# Designing an antibody Fv against a glutaredoxin family protein

The target is a glutaredoxin family protein, or possibly one domain of it.

Target sequence: MVNAMASLTLYGRAWCHLCDDMRTALAPLLAEYGAQLEVIDIDADPSLEARYNDWVPVLVHEGVELCHYHLDEARVRAALAGHHATPPR

Starting Fv: VH: QVQLVQSGAEVKKPGSSVKVSCKASGGTYSIRNLGWVRQAPGQGLEWVGSVKSNRGAANYARKFQGRVTITADKSSNIAYMELTSLRFEDTAVYYCARFVFRMIITDDDILYIRFDVWGQGTTVTVSS VL: QSALTQPPSASGSPGQSVTISCTGTYNDIGGYYSVSWYQQHAGKVPKLMIFEVNKRASGVPDRFSGSKSGNTASLTVSGLQAEDEADYYCSSAAGSGFHVVFGGGTKLTVL

Folding the sequences together gives this model.
Amino acid sequence: MVNAMASLTLYGRAWCHLCDDMRTALAPLLAEYGAQLEVIDIDADPSLEARYNDWVPVLVHEGVELCHYHLDEARVRAALAGHHATPPR
Amino acid sequence: QVQLVQSGAEVKKPGSSVKVSCKASGGTYSIRNLGWVRQAPGQGLEWVGSVKSNRGAANYARKFQGRVTITADKSSNIAYMELTSLRFEDTAVYYCARFVFRMIITDDDILYIRFDVWGQGTTVTVSS
Amino acid sequence: QSALTQPPSASGSPGQSVTISCTGTYNDIGGYYSVSWYQQHAGKVPKLMIFEVNKRASGVPDRFSGSKSGNTASLTVSGLQAEDEADYYCSSAAGSGFHVVFGGGTKLTVL
Repeated sequence: MVNAMASLTLYGRAWCHLCDDMRTALAPLLAEYGAQLEVIDIDADPSLEARYNDWVPVLVHEGVELCHYHLDEARVRAALAGHHATPPR
Repeated sequence: QVQLVQSGAEVKKPGSSVKVSCKASGGTYSIRNLGWVRQAPGQGLEWVGSVKSNRGAANYARKFQGRVTITADKSSNIAYMELTSLRFEDTAVYYCARFVFRMIITDDDILYIRFDVWGQGTTVTVSS
Repeated sequence: QSALTQPPSASGSPGQSVTISCTGTYNDIGGYYSVSWYQQHAGKVPKLMIFEVNKRASGVPDRFSGSKSGNTASLTVSGLQAEDEADYYCSSAAGSGFHVVFGGGTKLTVL
């Protein structure tokens, strides 16, 4: 258990107020759980752009999407508390 | 593929202003993150400023603060850099360049950027 | 801005390795992983080679590699080829704000 800090990934882009809103809503959760957030510009990678263009912001934990467009606080809390999120069907 | 095409060369007198344009085209890209980098004859690369518009703000290098304005028009896919009170030492090639980013948000935000697509450059000559 | 210091020149023979240094401070290279390297052939536009210290940009051959130790980043070009003759610039996005600094550049000559 070398890395005790949980990490969430937000796929987003510039000129995206929903991305800004999700980051703002995440801030208290990140502080509560001692977690970090990685924000990735999907324009940096054509495969990310192809996958996420219509869905940004997309919040992911360990390869599993937790939510997109708007924060799902319950799913985020479950993921950060050490539960493994099941991929959406 | 994303391409950046800049306006043509300019010859200006000291004390005047120049406004260089940079149009993004190709694929589905709309203009978002652009920076401006200049290179004086025989000199290295020098960052002038960048626009990252999730809040609409531009960042400028300290030496240009107060003389430079960087804007972007999303509807036309054109960015602009205007430099005022021109001096002889402002003679340079001015590049626009797209940057892409990654951020790490904890106690302190950490921003990683890189300029992955460059325009062809616009030569600005300041001469009497 | 002379926050990042590079040697003005470097040289090597074909097939050899050359390392170009880029020295900054604790507040840029030392404390963060934001170093990029750009190649510029004479009369051409800059091209991104390495970013985030050691990641190669798309299409960049693996003989280009990057590293850092303390406040110094390094670009290593192994298996040196004539086409590698160019100017090389390091850059860093300093930790506070969205400010970018470039090194002064290194002219790499292939002998």

The site spans a loop (Arg13 to Trp15), strand residues from Gln36 to Asp41, and helical residues including Asp20, Arg23, Asp43, Ala44 and Glu49. CDR-H3 runs along the strand, pairing backbone with backbone.

Numbering is sequential along each chain. Binder residues are marked VH or VL, and unmarked residues are the target's. Each candidate is compared with the parent, the best design so far. All structures, and all verdicts on whether binding rises or falls, are computed rather than measured.

## 1. VH Asn33→Tyr + VH Phe99→Arg + VH Ile104→Ser

Predicted binding is greatly reduced, and no reliable pose emerges. In the parent, VH Asn33 (CDR-H1) and VH Phe99 (CDR-H3) only graze the target near Asp41, while VH Ile104 rests against Glu38. Tyrosine may crowd the site and serine offers less packing surface, but their effects cannot be separated.

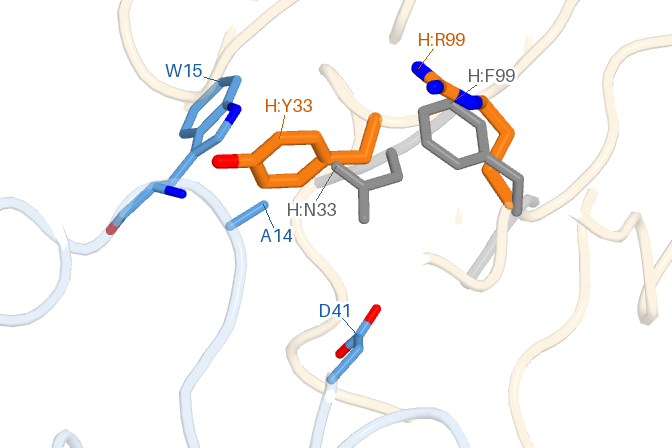
VH Asn33→Tyr + VH Phe99→Arg on the parent's pose near Ala14, Trp15 and Asp41, with old side chains gray, new ones orange and target residues blue. In every panel, a dashed line is a polar contact in that particular model; some don't hold up in repeat predictions, and the text doesn't count them.

## 2. VH Ile31→Phe + VH Val100→Lys + VH Phe101→Gln

This candidate is far inferior by the score and cannot be placed with confidence. The parent's VH Phe101 lies against Arg13, Ala14 and Asp41, VH Val100 meets Asp43 and Ala44, and VH Ile31 brushes Trp15. Turning neighbouring nonpolar CDR-H3 side chains polar plausibly undoes their packing.

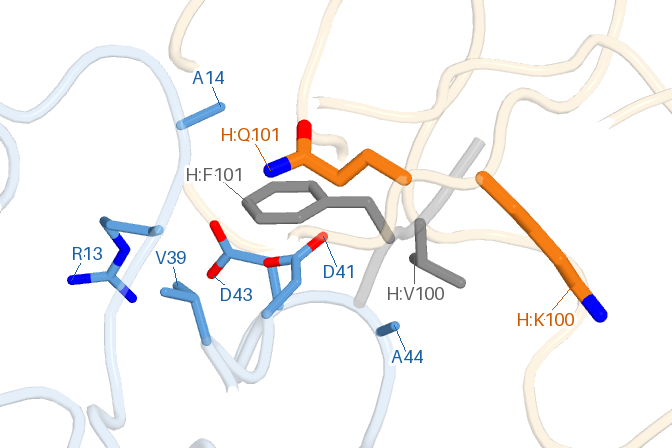
VH Phe101→Gln + VH Val100→Lys near Arg13, Ala14, Asp41 and Asp43.

## 3. VH Arg32→Thr + VH Val100→Ala + VH Phe101→Leu

Predicted binding drops sharply, leaving no dependable pose. Threonine cannot reproduce the salt bridge from VH Arg32 to Asp43. Both CDR-H3 replacements stay hydrophobic but are smaller, so lost volume may matter too.

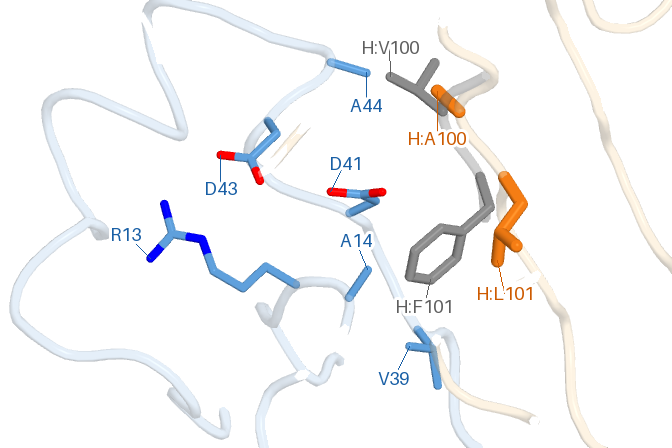
VH Phe101→Leu + VH Val100→Ala near Ala14, Asp41, Asp43 and Ala44.

## 4. VH Tyr112→Phe + VH Asp116→Gly + VL Ala94→Leu

The candidate is superior by the score and becomes the parent. None of these CDR-H3 and CDR-L3 positions touches the target consistently, before or after, so contacts do not explain the gain. An effect on loop conformation is possible.

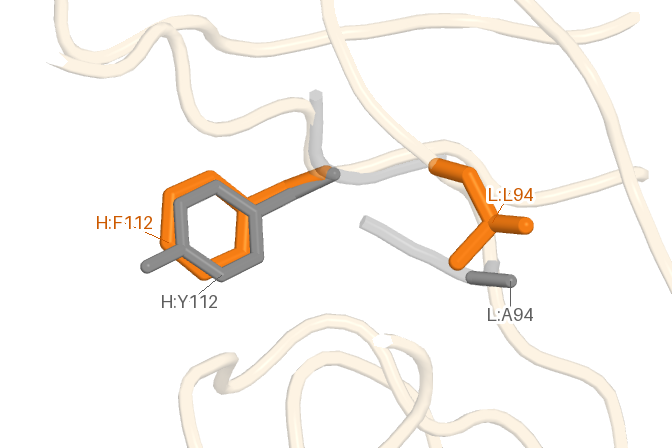
VH Tyr112→Phe + VL Ala94→Leu, with no target residue close enough to draw.

## 5. VH Ser53→Val + VH Asn54→Ser

Predicted binding is improved, and both CDR-H2 replacements are carried forward. VH Ser53 only skims Trp15, whereas valine lightly touches Arg13 and Ala14 as well. VH position 54 gives up packing against Trp15, its serine lying loosely by Asp20 and Arg23. VH Arg98 also gains a hydrogen bond to the Asp43 backbone. Together the pair may seat the loop better.

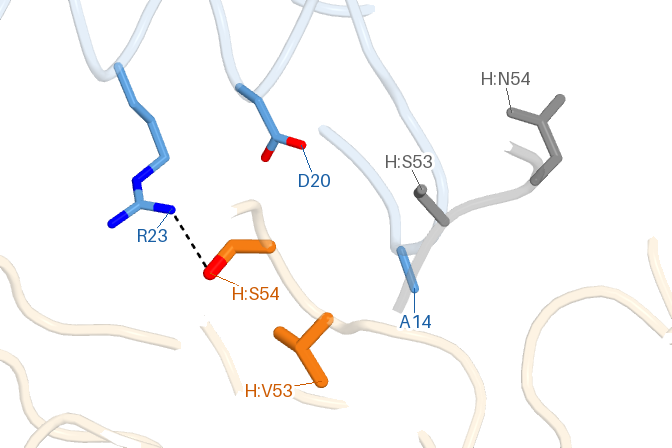
VH Asn54→Ser + VH Ser53→Val near Ala14, Asp20 and Arg23, with the parent laid onto the new pose.

## 6. VH Tyr29→Phe + VH Asn33→Gly + VL Gly95→Ser

Predicted binding is much reduced, and the pose shifts. VH position 29 trades a faint contact with Asp43 for packing against Pro46. VH Asn33 hydrogen-bonds to Asp41 in the parent, but glycine makes no lasting contact, and VL position 95 stays off the target. VH Arg32 and framework VH Ala72 both lose Trp15, suggesting a looser hold on that loop.

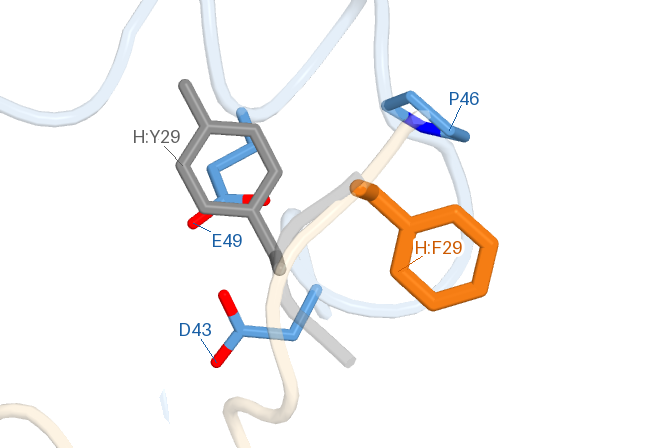
VH Tyr29→Phe near Asp43, Pro46 and Glu49, with the parent laid onto the new pose.

## 7. VH Arg102→Tyr + VH Ile105→Val

By the score, this pair is inferior. Tyrosine hydrogen-bonds to Glu38 and reaches Ile40, but forfeits arginine's salt bridge with Glu38. Valine keeps the backbone hydrogen bond to Leu37 yet no longer packs against it, and VH Ile104 loses its packing with Glu38. Backbone pairing apparently needs side-chain support.

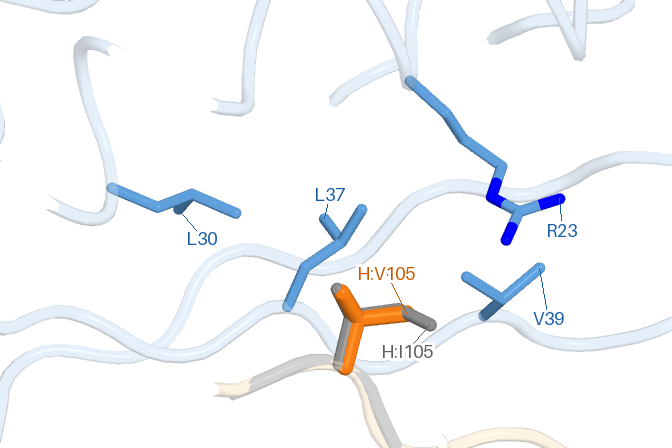
VH Ile105→Val near Leu30, Leu37 and Val39.

## 8. VH Tyr29→Asn + VH Met103→Tyr + VL Tyr26→Arg

A large reduction in predicted binding follows. The tyrosine at VH position 103 keeps methionine's packing and backbone bond with Val39 and adds a hydrogen bond to Arg23. VH Asn29 makes only glancing contacts, as its predecessor did, and VL position 26 makes none. VH Arg55 loses a hydrogen bond to Thr24, but the contacts hardly account for so large a drop.

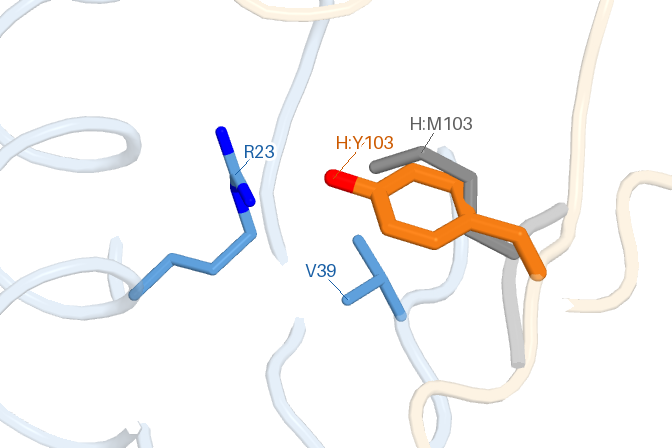
VH Met103→Tyr near Arg23 and Val39.

## 9. VH Ser30→Asn + VH Asn33→Pro + VL Tyr33→Asp

Predicted binding is improved, making this the new parent. Of the replaced residues, only the proline touches the target, exchanging asparagine's hydrogen bond to Asp41 for packing against Ala14 and Trp15. VH Ile31 now packs against Trp15 too, while VH Arg32 leaves Arg13 and Trp15 and gains a salt bridge with Asp41.

A compact, rigid ring may suit this spot better than tyrosine or glycine, though no candidate isolates it. The bond from VH Arg55 to Thr24 disappears here as well, so it seems dispensable.

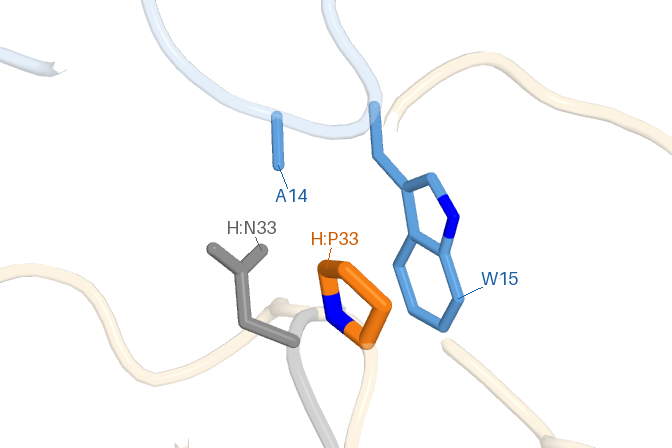
VH Asn33→Pro near Ala14 and Trp15, with the parent laid onto the new pose.

## 10. VH Tyr29→Lys + VH Phe101→Met + VH Thr106→Arg

The score rates this candidate far inferior. Methionine only skims Val39 and Asp41, losing phenylalanine's broad packing and its backbone hydrogen bonds to Asp41. Lysine abandons tyrosine's contact with Arg13, perhaps through charge repulsion, and VH Arg32 swaps its Asp41 salt bridge for one with Glu49. A new hydrogen bond from VH Arg106 to Gln36 evidently does not compensate.

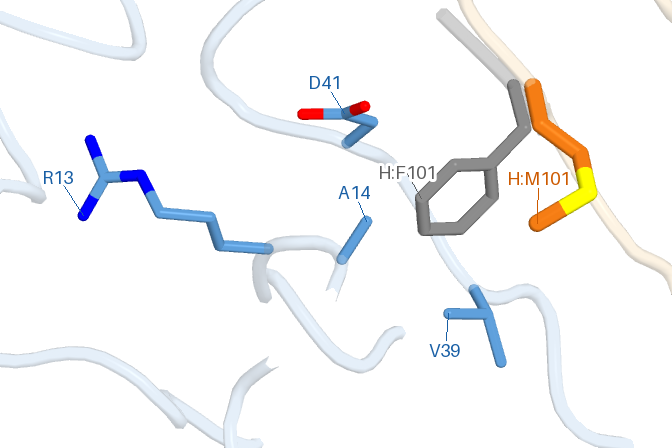
VH Phe101→Met near Arg13, Ala14, Val39 and Asp41.

## 11. VH Ile31→Thr + VH Arg55→Ser + VH Phe101→Lys

Predicted binding falls steeply, with no trustworthy pose. VH Ile31 and VH Arg55 both lie against Trp15 in the parent, and shorter polar side chains would cover less of its ring. Lysine would also put a positive charge near Arg13.

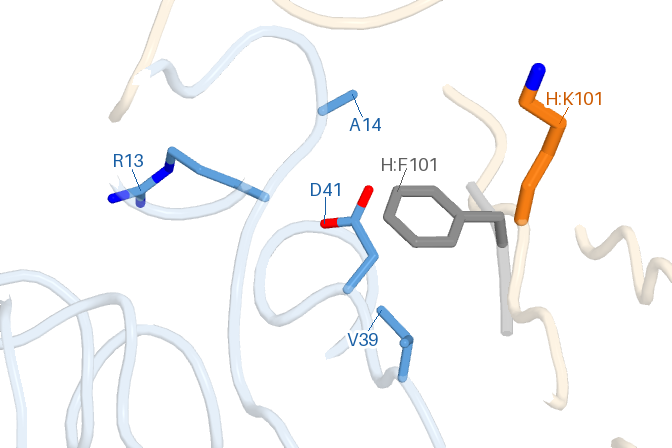
VH Phe101→Lys near Arg13, Ala14, Val39 and Asp41.

## 12. VH Thr28→Ile + VH Val100→Pro + VH Ile105→Gly

The result is far inferior by the score, and its placement is uncertain. The parent's residues pack against Glu49, Asp41 with Ala44, and Leu37, respectively. Glycine leaves no side chain for Leu37, and proline may distort the backbone just before it pairs with the target strand.

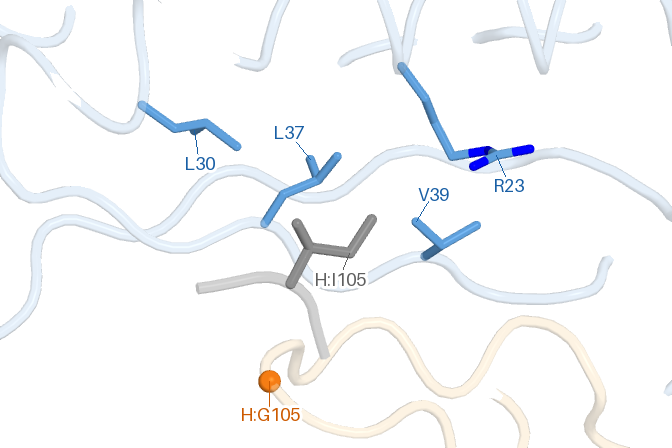
VH Ile105→Gly on the parent's pose near Leu30, Leu37 and Val39.

## 13. VH Tyr29→Gln + VH Phe101→Glu + VH Ile105→Leu

Predicted binding is heavily reduced, and the model settles on no reliable complex. Both aromatic rings that pack against Arg13 are removed, and glutamate would sit near the like-charged Asp41. These changes could mask any effect of the milder leucine replacement beside Leu37.

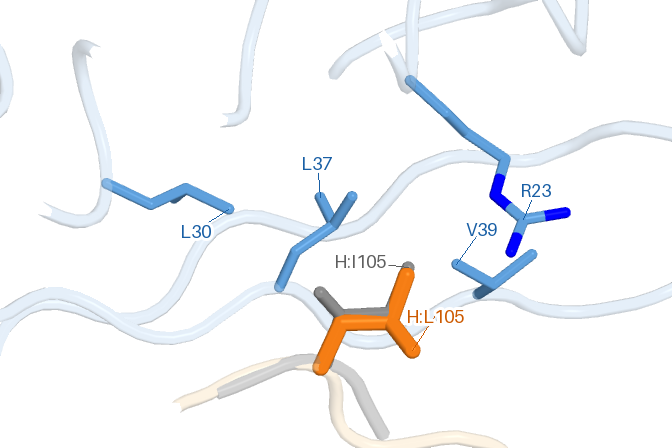
VH Ile105→Leu near Leu30, Leu37 and Val39.

## 14. VH Phe101→Leu + VH Ile104→Leu + VH Thr106→Asn

This candidate ranks far below the parent by the score and lacks a credible pose. Leucine probably cannot match phenylalanine's flat face. The other replacements remove β-branched residues, which favor strand geometry, opposite Glu38 and Gln36.

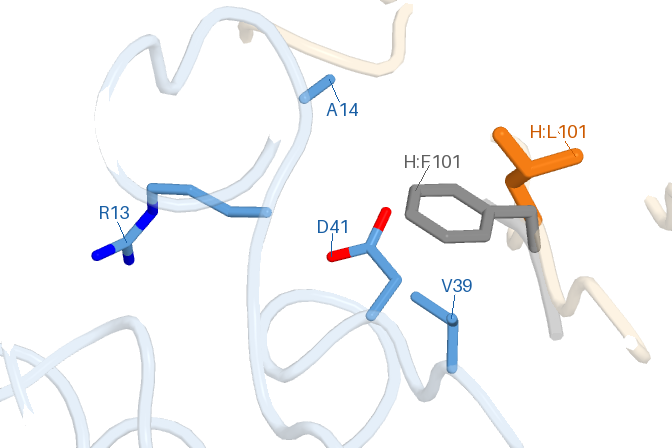
VH Phe101→Leu near Arg13, Ala14, Val39 and Asp41.

## 15. VH Arg55→Ile + VH Phe101→Arg + VH Met103→Lys

Predicted binding is greatly reduced, and no pose can be trusted. Positive charges replace the nonpolar CDR-H3 side chains that pack against Val39, which would likely be costly to bury. Isoleucine may also fail to reproduce arginine's contact with Trp15.

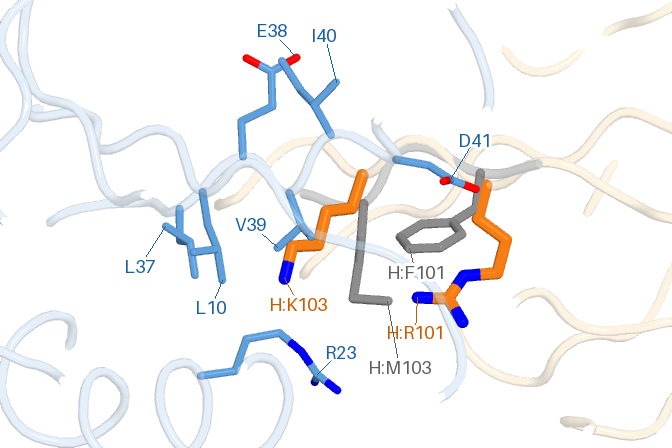
VH Phe101→Arg + VH Met103→Lys on the parent's pose near Arg23, Val39 and Asp41.

## The resulting design

Candidate 9, which includes the replacements from candidates 4 and 5, is the best overall. It is far superior to the start by the score, and its interface is predicted with confidence.

Final Fv: VH: QVQLVQSGAEVKKPGSSVKVSCKASGGTYNIRPLGWVRQAPGQGLEWVGSVKVSRGAANYARKFQGRVTITADKSSNIAYMELTSLRFEDTAVYYCARFVFRMIITDDDILFIRFGVWGQGTTVTVSS VL: QSALTQPPSASGSPGQSVTISCTGTYNDIGGYDSVSWYQQHAGKVPKLMIFEVNKRASGVPDRFSGSKSGNTASLTVSGLQAEDEADYYCSSALGSGFHVVFGGGTKLTVL

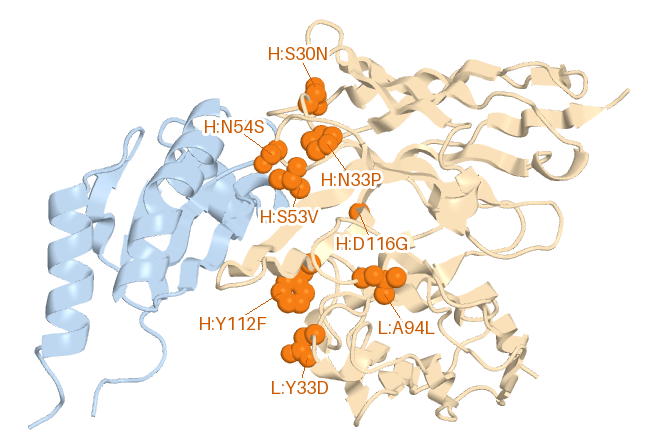
The final complex, with the target pale blue, the binder pale orange and side chains that differ from the start as orange spheres.

## What this target wants

The predictions favor a VH interface with CDR-H3 paired along the target strand: VH Phe101 with Asp41, VH Met103 with Val39 and VH Ile105 with Leu37, each adding nonpolar packing to its backbone bond. Every candidate lacking VH Phe101 fares far worse, as does every one lacking VH Tyr29, although other replacements always accompany these.

Around Ala14 and Trp15, the models favor compact nonpolar residues (VH Ile31, VH Pro33, VH Val53), with VH Arg55 also against the indole ring. Acidic target residues suit arginine: VH Arg32 for Asp41 and Asp43, and VH Arg102 for Glu38. The small polar VH Ser54 hydrogen-bonds to Asp20 and Arg23 in the final model.

The predictions argue against charging or shrinking the nonpolar CDR-H3 side chains, removing the aromatics beside Arg13, or trading a salt bridge and close packing for a new hydrogen bond.